User: The target is a DUF424 domain-containing protein from an uncultured archaeon.

Target sequence: MNKSISRIRCRLHQQGPERVLAAADEDALGKKHAGGGRVLDLAKFAAFYGEETVDEEELEARFAECSSANLVGERAVGVALKMGLAAESQVVRIGEVPHLQLYRPAP

Starting nanobody, numbered sequentially along the chain: DVQLQASGGGSVQAGGSLRLSCVASQNISNINYLGWYRQVPGSQRERVALILGDEKIYAGSVEGRFTISRDNAKNSIYLQMNNLKPEDSAVYYCRAYLGEFYWGQGTQVTVSS

Predicted structure:
Amino acid sequence: MNKSISRIRCRLHQQGPERVLAAADEDALGKKHAGGGRVLDLAKFAAFYGEETVDEEELEARFAECSSANLVGERAVGVALKMGLAAESQVVRIGEVPHLQLYRPAP
Amino acid sequence: DVQLQASGGGSVQAGGSLRLSCVASQNISNINYLGWYRQVPGSQRERVALILGDEKIYAGSVEGRFTISRDNAKNSIYLQMNNLKPEDSAVYYCRAYLGEFYWGQGTQVTVSS
Repeated sequence: MNKSISRIRCRLHQQGPERVLAAADEDALGKKHAGGGRVLDLAKFAAFYGEETVDEEELEARFAECSSANLVGERAVGVALKMGLAAESQVVRIGEVPHLQLYRPAP
Repeated sequence: DVQLQASGGGSVQAGGSLRLSCVASQNISNINYLGWYRQVPGSQRERVALILGDEKIYAGSVEGRFTISRDNAKNSIYLQMNNLKPEDSAVYYCRAYLGEFYWGQGTQVTVSS
């Protein structure tokens, strides 16, 4: 059975010793989001979030591979909140879209 | 293909302890997502404890009572369950991610009051 599931774009970046997980809800990409004096241009910066798509469970596993994450959208941000990796107070809404930057504890 | 074998379940009175073991068919040193889930009949499997890289994450209902650990030399992960309560009764499953998710067979835990 073919299922229509909202997908998350996901890319792991290596920045020296840092591994940055970029993840965004697919429906948030290709758009410019603005509100409260902030702008998040996901049309211009879509490449940062990559072309690979994952579901929520796979995104959970990808957190094991990063030292920090840049997350956009209700689904991507929701995964981190459900896992307890961040609190809702750390989420910034830019227009209608939530944005969360989080850092994993150092070993 | 990763095969996982869970064991160590059983019956215990409330307040008791059990230790679950899960042995993998291959080396787990490079696996950064290893966890324990549980399922009560009629419900979806729920995360209980997770090794996520160097971090351990617990469900709120078990925090302070359960401890997840790994022994890479034995290709094993463990769940130490202390101060068990009747609501901890469930089938417990181990889970790993290596390119895709793999599940162990369940082991039944029954806690009587």

Reply: All structures and outcomes here are computed by a structural model and remain unverified by measurement.

User: The nanobody's Glu55, in CDR2, forms a salt bridge with the target's Arg104 and rests against Pro105. Would Glu55Leu be considered an affinity-maturing change?

Reply: No, predicted affinity stays about flat, so the starting nanobody remains the working design. Leucine only grazes the target's Leu85, Arg104 and Pro105. The salt bridge seems dispensable in this setting.

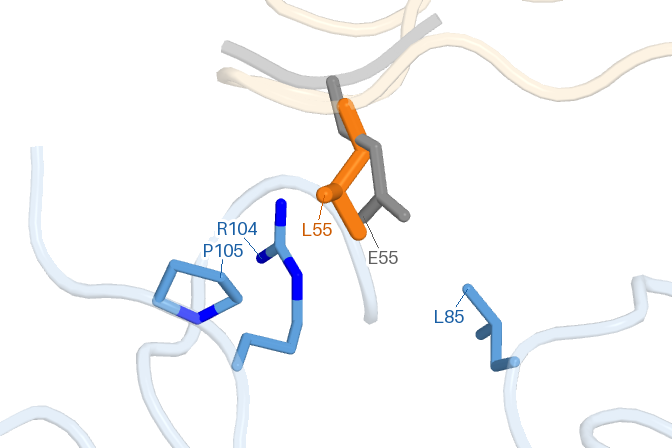
Glu55Leu near the target's Leu85, Arg104 and Pro105, with the old side chain gray, the new one orange and target residues blue. Each close-up shows one of several predicted models, with close polar atoms joined by dashes; the text counts only contacts that most of the models share.

User: Tyr33 in CDR1 hydrogen-bonds to the target's Glu60 and lies against it and Ala61, while Arg95 in CDR3 pairs with the target's Glu57. Does binding get worse or better with Tyr33Phe plus Arg95Ser?

Reply: Far worse, most likely, and the model cannot place this candidate reliably. Losing a hydroxyl and a positive charge probably leaves the acidic helix short of partners, though either replacement could be responsible.

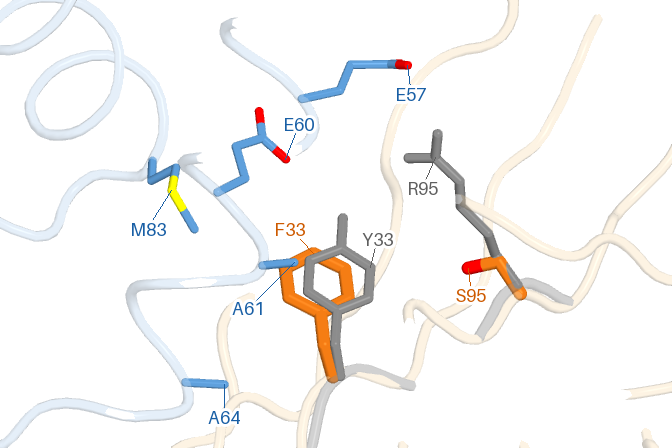
Tyr33Phe and Arg95Ser, overlaid on the earlier pose, near the target's Glu57, Glu60 and Ala61.

User: Asp54 in CDR2 just brushes the target's Pro107. Does Asp54Asn do anything to binding at all?

Reply: Yes, it is predicted to strengthen it, and it joins the working design. Asparagine settles against Pro107, and that closer fit to the end of the target chain may explain the gain.

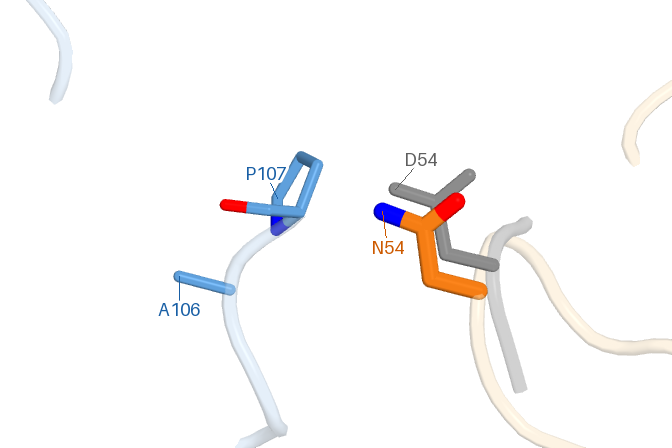
Asp54Asn beside the target's Ala106 and Pro107.

User: With Asn54 in place, Glu55 still contacts the target's Arg104 and Pro105. Give me a call on Glu55Leu now: keep, cut or indifferent?

Reply: Cut; predicted binding worsens. Leucine skims the target's Leu85 and Arg104, offering little in return for the salt bridge. That loss was tolerated before, and the contacts don't clearly explain the difference.

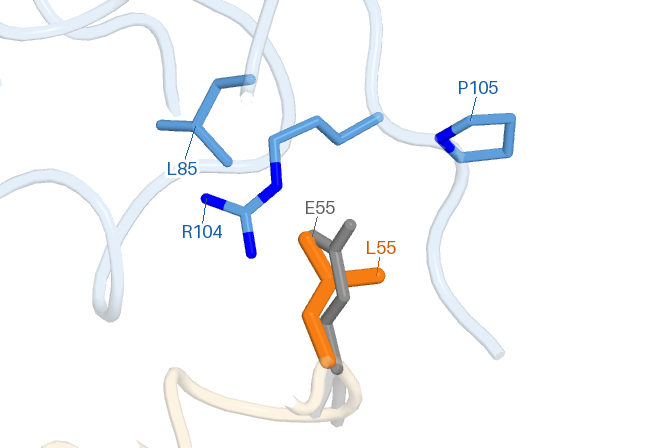
Glu55Leu near the target's Leu85, Arg104 and Pro105.

User: Gly53 in CDR2 makes only glancing contact with the target's Ala64. Describe how the Gly53Phe candidate binds compared with the working design.

Reply: It is predicted to bind far more weakly, with no dependable pose. The loop, in its present form, may be unable to accommodate a large ring.

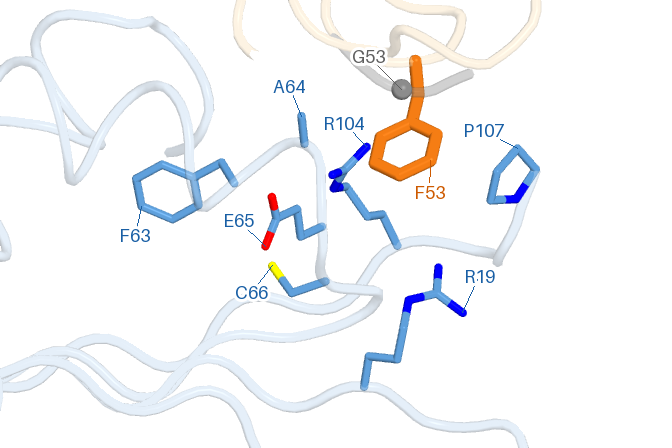
Gly53Phe near the target's Phe63, Ala64, Arg104 and Pro107.

User: Leu52 in CDR2 sits against the target's Phe63, Ala64, Met83, Leu85 and Arg104, with a backbone hydrogen bond to Arg104. Leu98 in CDR3 has no lasting target contact. Does Leu52Phe plus Leu98Arg compromise binding?

Reply: No, it's a predicted improvement, and both replacements carry forward. Phe52 covers the same patch without the hydrogen bond, and Arg98 stays clear of the target. The nanobody's Asn32 and Tyr33 now lean on the target's Ala64, and its Tyr97 hydrogen-bonds to Arg62, while Glu55 lets go of Arg104 and Pro105. A larger ring plausibly suits this mostly nonpolar patch, but arginine might also help near an acidic helix, so neither can take sole credit.

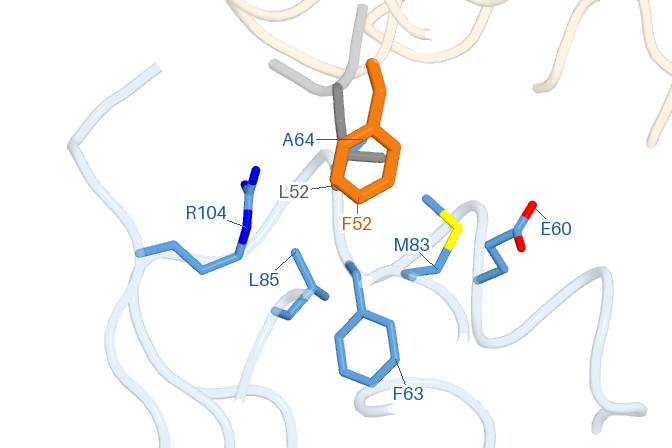
Leu52Phe with the target's Phe63, Ala64, Met83, Leu85 and Arg104.

User: Ile57 in CDR2 now lightly touches the target's Met83. Would Ile57Asp count as affinity-maturing?

Reply: No, it sharply erodes predicted affinity. Aspartate holds no target contact. The nanobody's Tyr37 and Tyr97 pick up the target's Glu57 and Glu65, respectively, but Tyr33 slips off Ala64 and Asn54 off Pro107. A charge probably sits poorly beside methionine, although so light a contact hardly explains so large a drop.

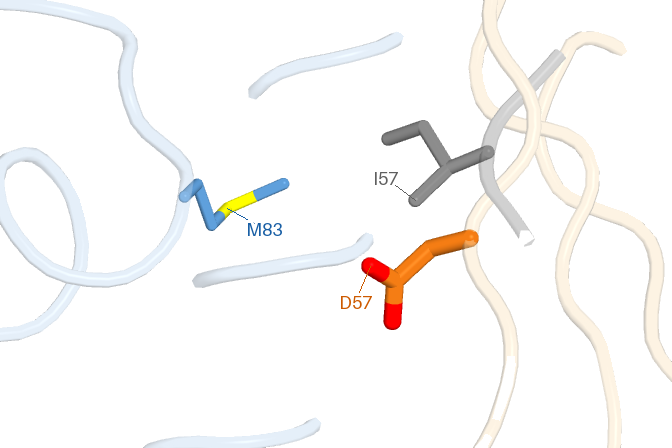
Ile57Asp beside the target's Met83.

User: Phe101 in CDR3 lies across the target's Glu57, Glu58 and Ala61. Is binding worse or better with Phe101Met?

Reply: Much worse, most likely, and no convincing complex emerges. Methionine is hydrophobic too, but it presumably cannot match a broad, flat ring covering alanine and the nonpolar stems of the glutamates.

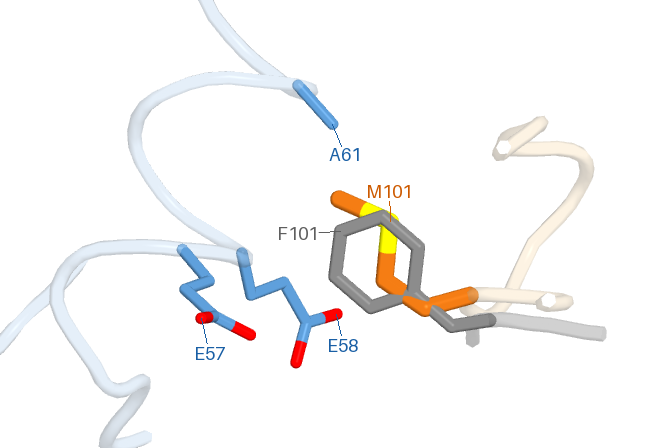
Phe101Met near the target's Glu57, Glu58 and Ala61.

User: Asn32 in CDR1 rests on the target's Ala64, and Phe101 on the Glu57, Glu58 and Ala61 patch. Does Asn32Met plus Phe101His do anything to binding?

Reply: Yes, it is predicted to weaken it greatly, leaving the pose uncertain. Histidine's smaller, more polar ring may cover that patch poorly, but Met32 could also contribute.

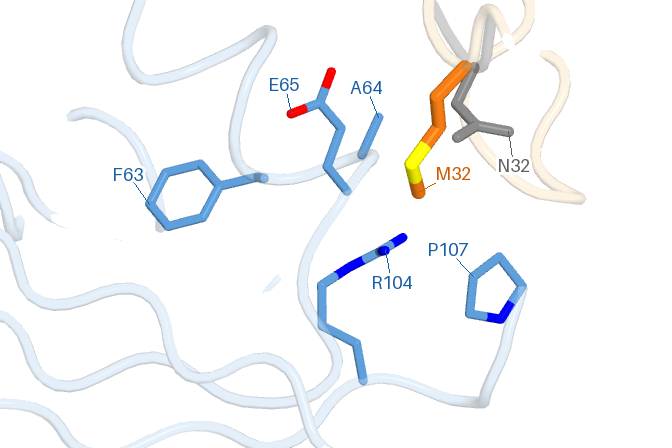
Asn32Met, overlaid on the earlier pose, near the target's Phe63, Ala64 and Glu65.

User: Tyr97 in CDR3 hydrogen-bonds to the target's Glu58 and Arg62 and presses against both, as well as Ala61. Keep, cut or indifferent on Tyr97Thr?

Reply: Cut; predicted binding falls steeply, and the model finds no trustworthy placement. Threonine has a hydroxyl, but probably lacks the reach and surface to use it as tyrosine does.

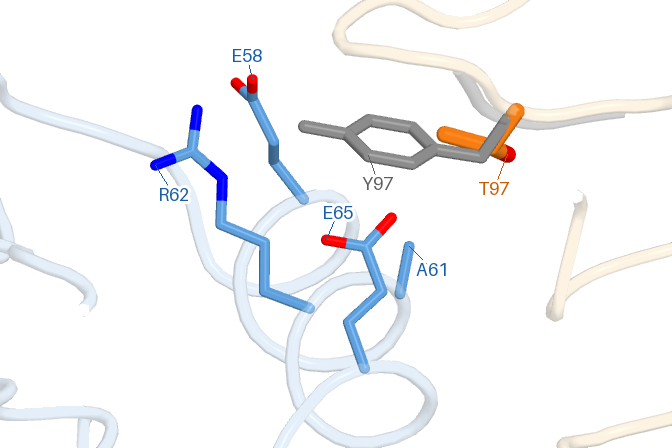
Tyr97Thr, overlaid on the earlier pose, near the target's Glu58, Ala61 and Arg62.

User: From that same site on the target's Glu58, Ala61 and Arg62, how does Tyr97Asn compare with the working design?

Reply: It is expected to bind much more weakly. Asparagine retains only the Ala61 contact. The nanobody's Asn32 gains a hydrogen bond to the target's Glu65, but Tyr33 leaves Ala64 and Asn54 leaves Pro107. A short polar group apparently cannot span this stretch of helix.

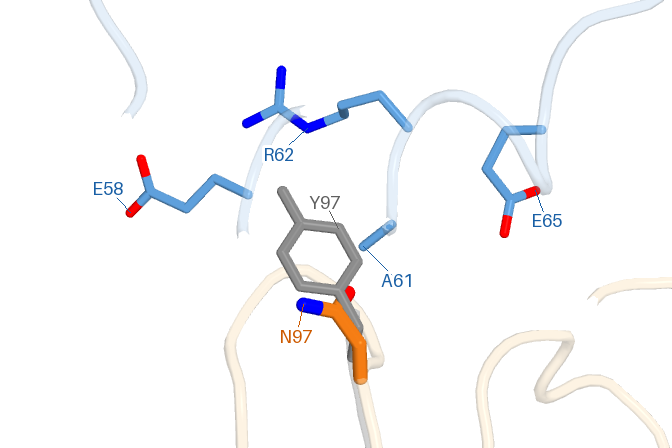
Tyr97Asn near the target's Glu58, Ala61 and Arg62.

User: Take Asn32, on the target's Ala64, and Phe101, on its Glu57, Glu58 and Ala61. Does Asn32Met plus Phe101Glu compromise binding?

Reply: Yes, severely in the prediction, which yields no settled pose. Glu101 would trade the ring for a negative charge facing the target's glutamates. Met32's own effect remains unknown.

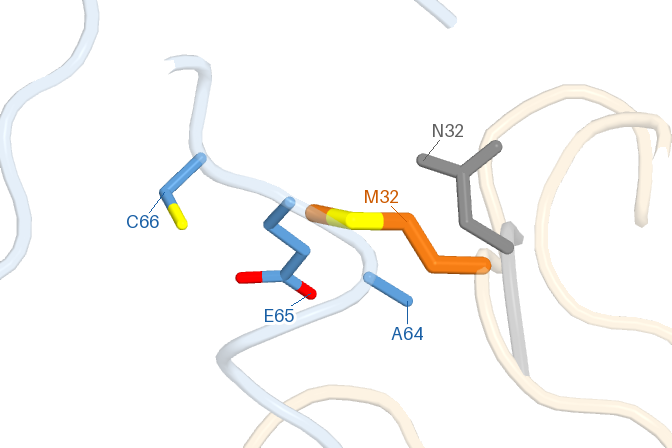
Asn32Met, overlaid on the earlier pose, near the target's Ala64, Glu65 and Cys66.

User: Tyr33 hydrogen-bonds to the target's Glu60 and covers it, Ala61 and Ala64. Asn54 now hydrogen-bonds to the target's Ala106 backbone and rests on Pro107. Would Tyr33Asp plus Asn54Phe mature affinity?

Reply: No, computed affinity erodes badly, and the docking is unreliable. Asp33 could repel Glu60, while Phe54 adds bulk and cannot make the side-chain hydrogen bond. Their effects can't be separated.

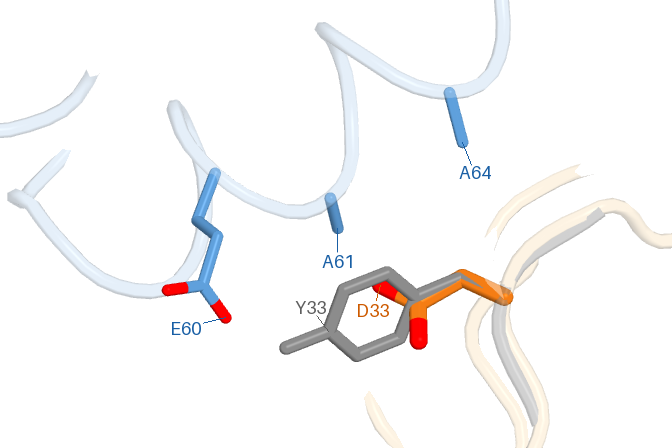
Tyr33Asp, overlaid on the earlier pose, near the target's Glu60, Ala61 and Ala64.

User: Asn54 meets the target's Ala106 and Pro107, and Tyr97 its Glu58, Ala61 and Arg62. Worse or better with Asn54Arg plus Tyr97Arg?

Reply: Far worse, most likely, with no credible pose. Arginine might seem suited to an acidic helix, but at 97 it removes the ring and brings a like charge near the target's Arg62. Arg54 may share the blame.

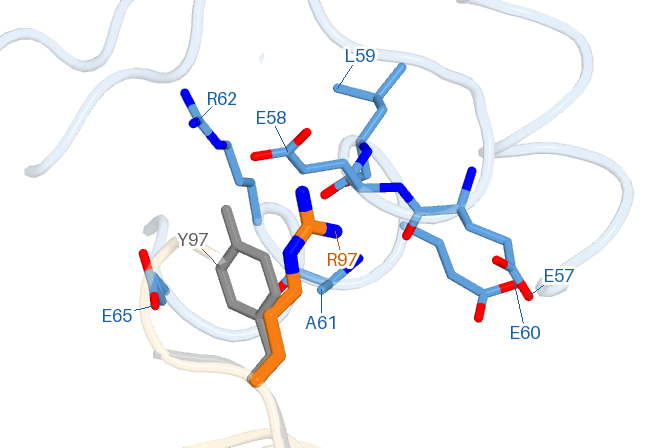
Tyr97Arg, overlaid on the earlier pose, near the target's Glu58, Ala61 and Arg62.

User: Tyr33 hydrogen-bonds to the target's Glu60, and Tyr97 to its Glu58 and Arg62, with both rings on Ala61. Does Tyr33Lys plus Tyr97Phe change binding at all?

Reply: Yes, predicted binding weakens drastically, and the placement is doubtful. Position 33 loses its ring and position 97 its hydroxyl. Either could matter, so this doesn't show whether phenylalanine alone would serve at 97.

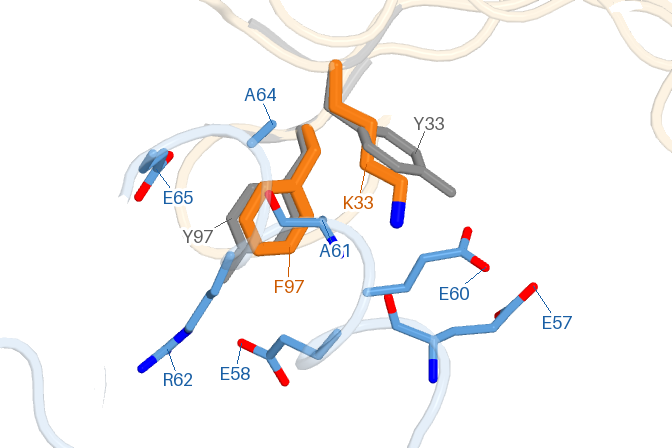
Tyr33Lys and Tyr97Phe, overlaid on the earlier pose, near the target's Glu58, Glu60, Ala61 and Arg62.

User: Asn54 has its hydrogen bond to the target's Ala106 and its contact with Pro107. What's the call on Asn54Glu?

Reply: Indifferent; predicted binding is about level, and Asn54 stays. Glutamate loses the hydrogen bond but still lies against Pro107. This suggests that the earlier gain over aspartate owed more to packing than to removing a charge.

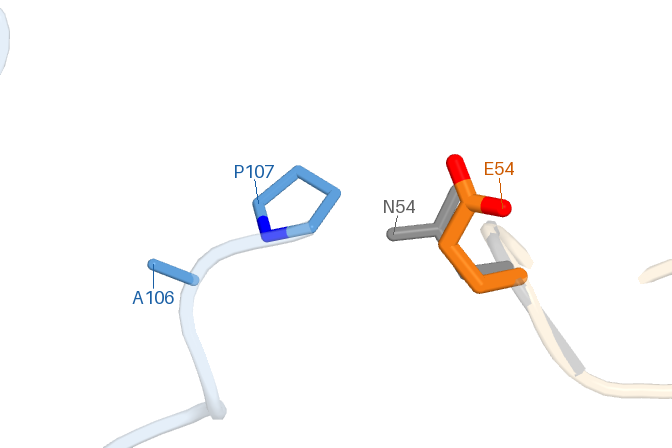
Asn54Glu beside the target's Ala106 and Pro107.

User: Gly53 still only skims the target's Ala64. With Phe52 and Arg98 present, how does Gly53Phe compare with the working design?

Reply: It is predicted to bind more tightly, and becomes the working design. Phe53 nestles against the target's Ala64, Ala106 and Pro107. The nanobody's Tyr33 and Phe52 give up Ala64, and Phe52 also leaves Arg104. In the framework, Tyr37 gains a hydrogen bond and Arg47 a salt bridge to the target's Glu57. Since this replacement fared so poorly earlier, Phe52, Arg98 or both may permit a shifted fit with room for the ring.

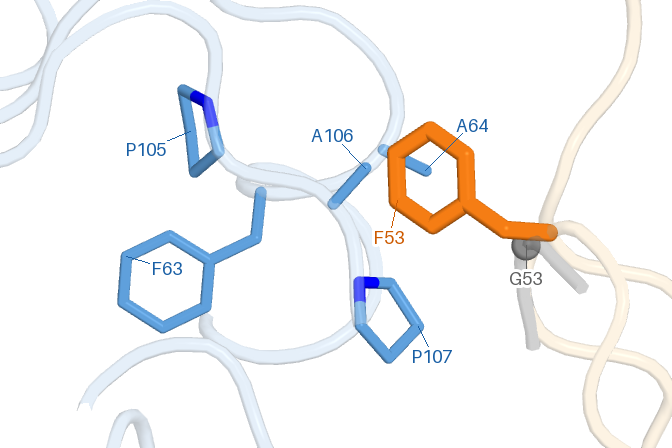
Gly53Phe, with the old binder overlaid on the new pose, near the target's Ala64, Ala106 and Pro107.

User: Tyr97 now hydrogen-bonds to the target's Glu58 and lies along Ala61, Arg62 and Glu65. Does Tyr97Gly compromise binding?

Reply: Yes, it is predicted to compromise it heavily, with no clear pose remaining. Removing the side chain presumably leaves a gap over the helix and loosens CDR3.

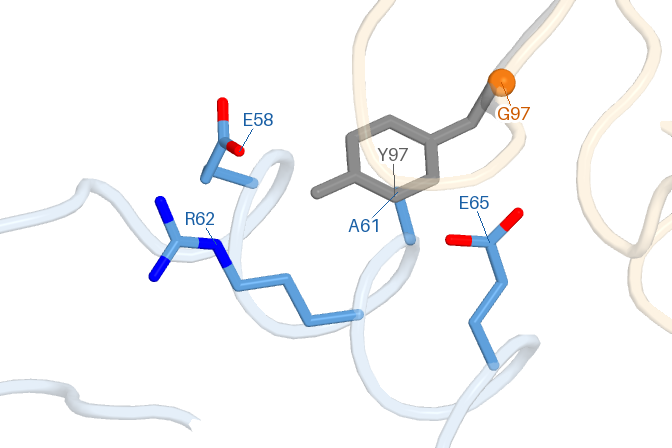
Tyr97Gly, overlaid on the earlier pose, near the target's Glu58, Ala61, Arg62 and Glu65.

User: Which design comes out best overall?

Reply: The one carrying Leu52Phe, Gly53Phe, Asp54Asn and Leu98Arg. It is predicted to bind far better than the start, with a confidently modelled interface.

Final sequence: DVQLQASGGGSVQAGGSLRLSCVASQNISNINYLGWYRQVPGSQRERVALIFFNEKIYAGSVEGRFTISRDNAKNSIYLQMNNLKPEDSAVYYCRAYRGEFYWGQGTQVTVSS

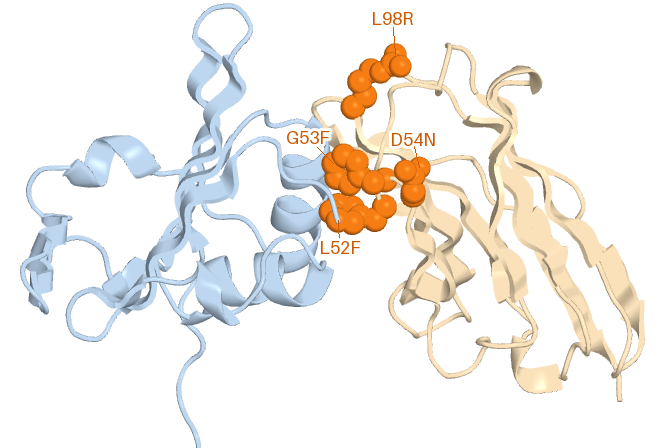
The final complex, with the target pale blue, the nanobody pale orange and side chains that differ from the start as orange spheres.

User: What does this target want from a binder?

Reply: The predictions favor aromatic rings over the target's helix from Glu57 to Glu65, with polar partners for its glutamates. The nanobody's Tyr97 and Phe101 have the clearest support, since every lone replacement there greatly weakens predicted binding. Tyr33 hydrogen-bonds to the target's Glu60, Arg47 pairs with Glu57 and Glu60, and Arg95 and Tyr37 also engage Glu57, though none of these is tested alone.

In CDR2, the predictions favor hydrophobic cover: Phe52 and Ile57 on the target's Met83, Phe52 also on Leu85, and Phe53 between Ala64 and the Ala106–Pro107 tail. Phe53 is favored only with Phe52 and Arg98 present, and position 54 accepts asparagine or glutamate. The changes to avoid are aspartate at the nanobody's position 57, leucine at 55 alongside Asn54, small side chains at 97 and loss of the phenyl ring at 101.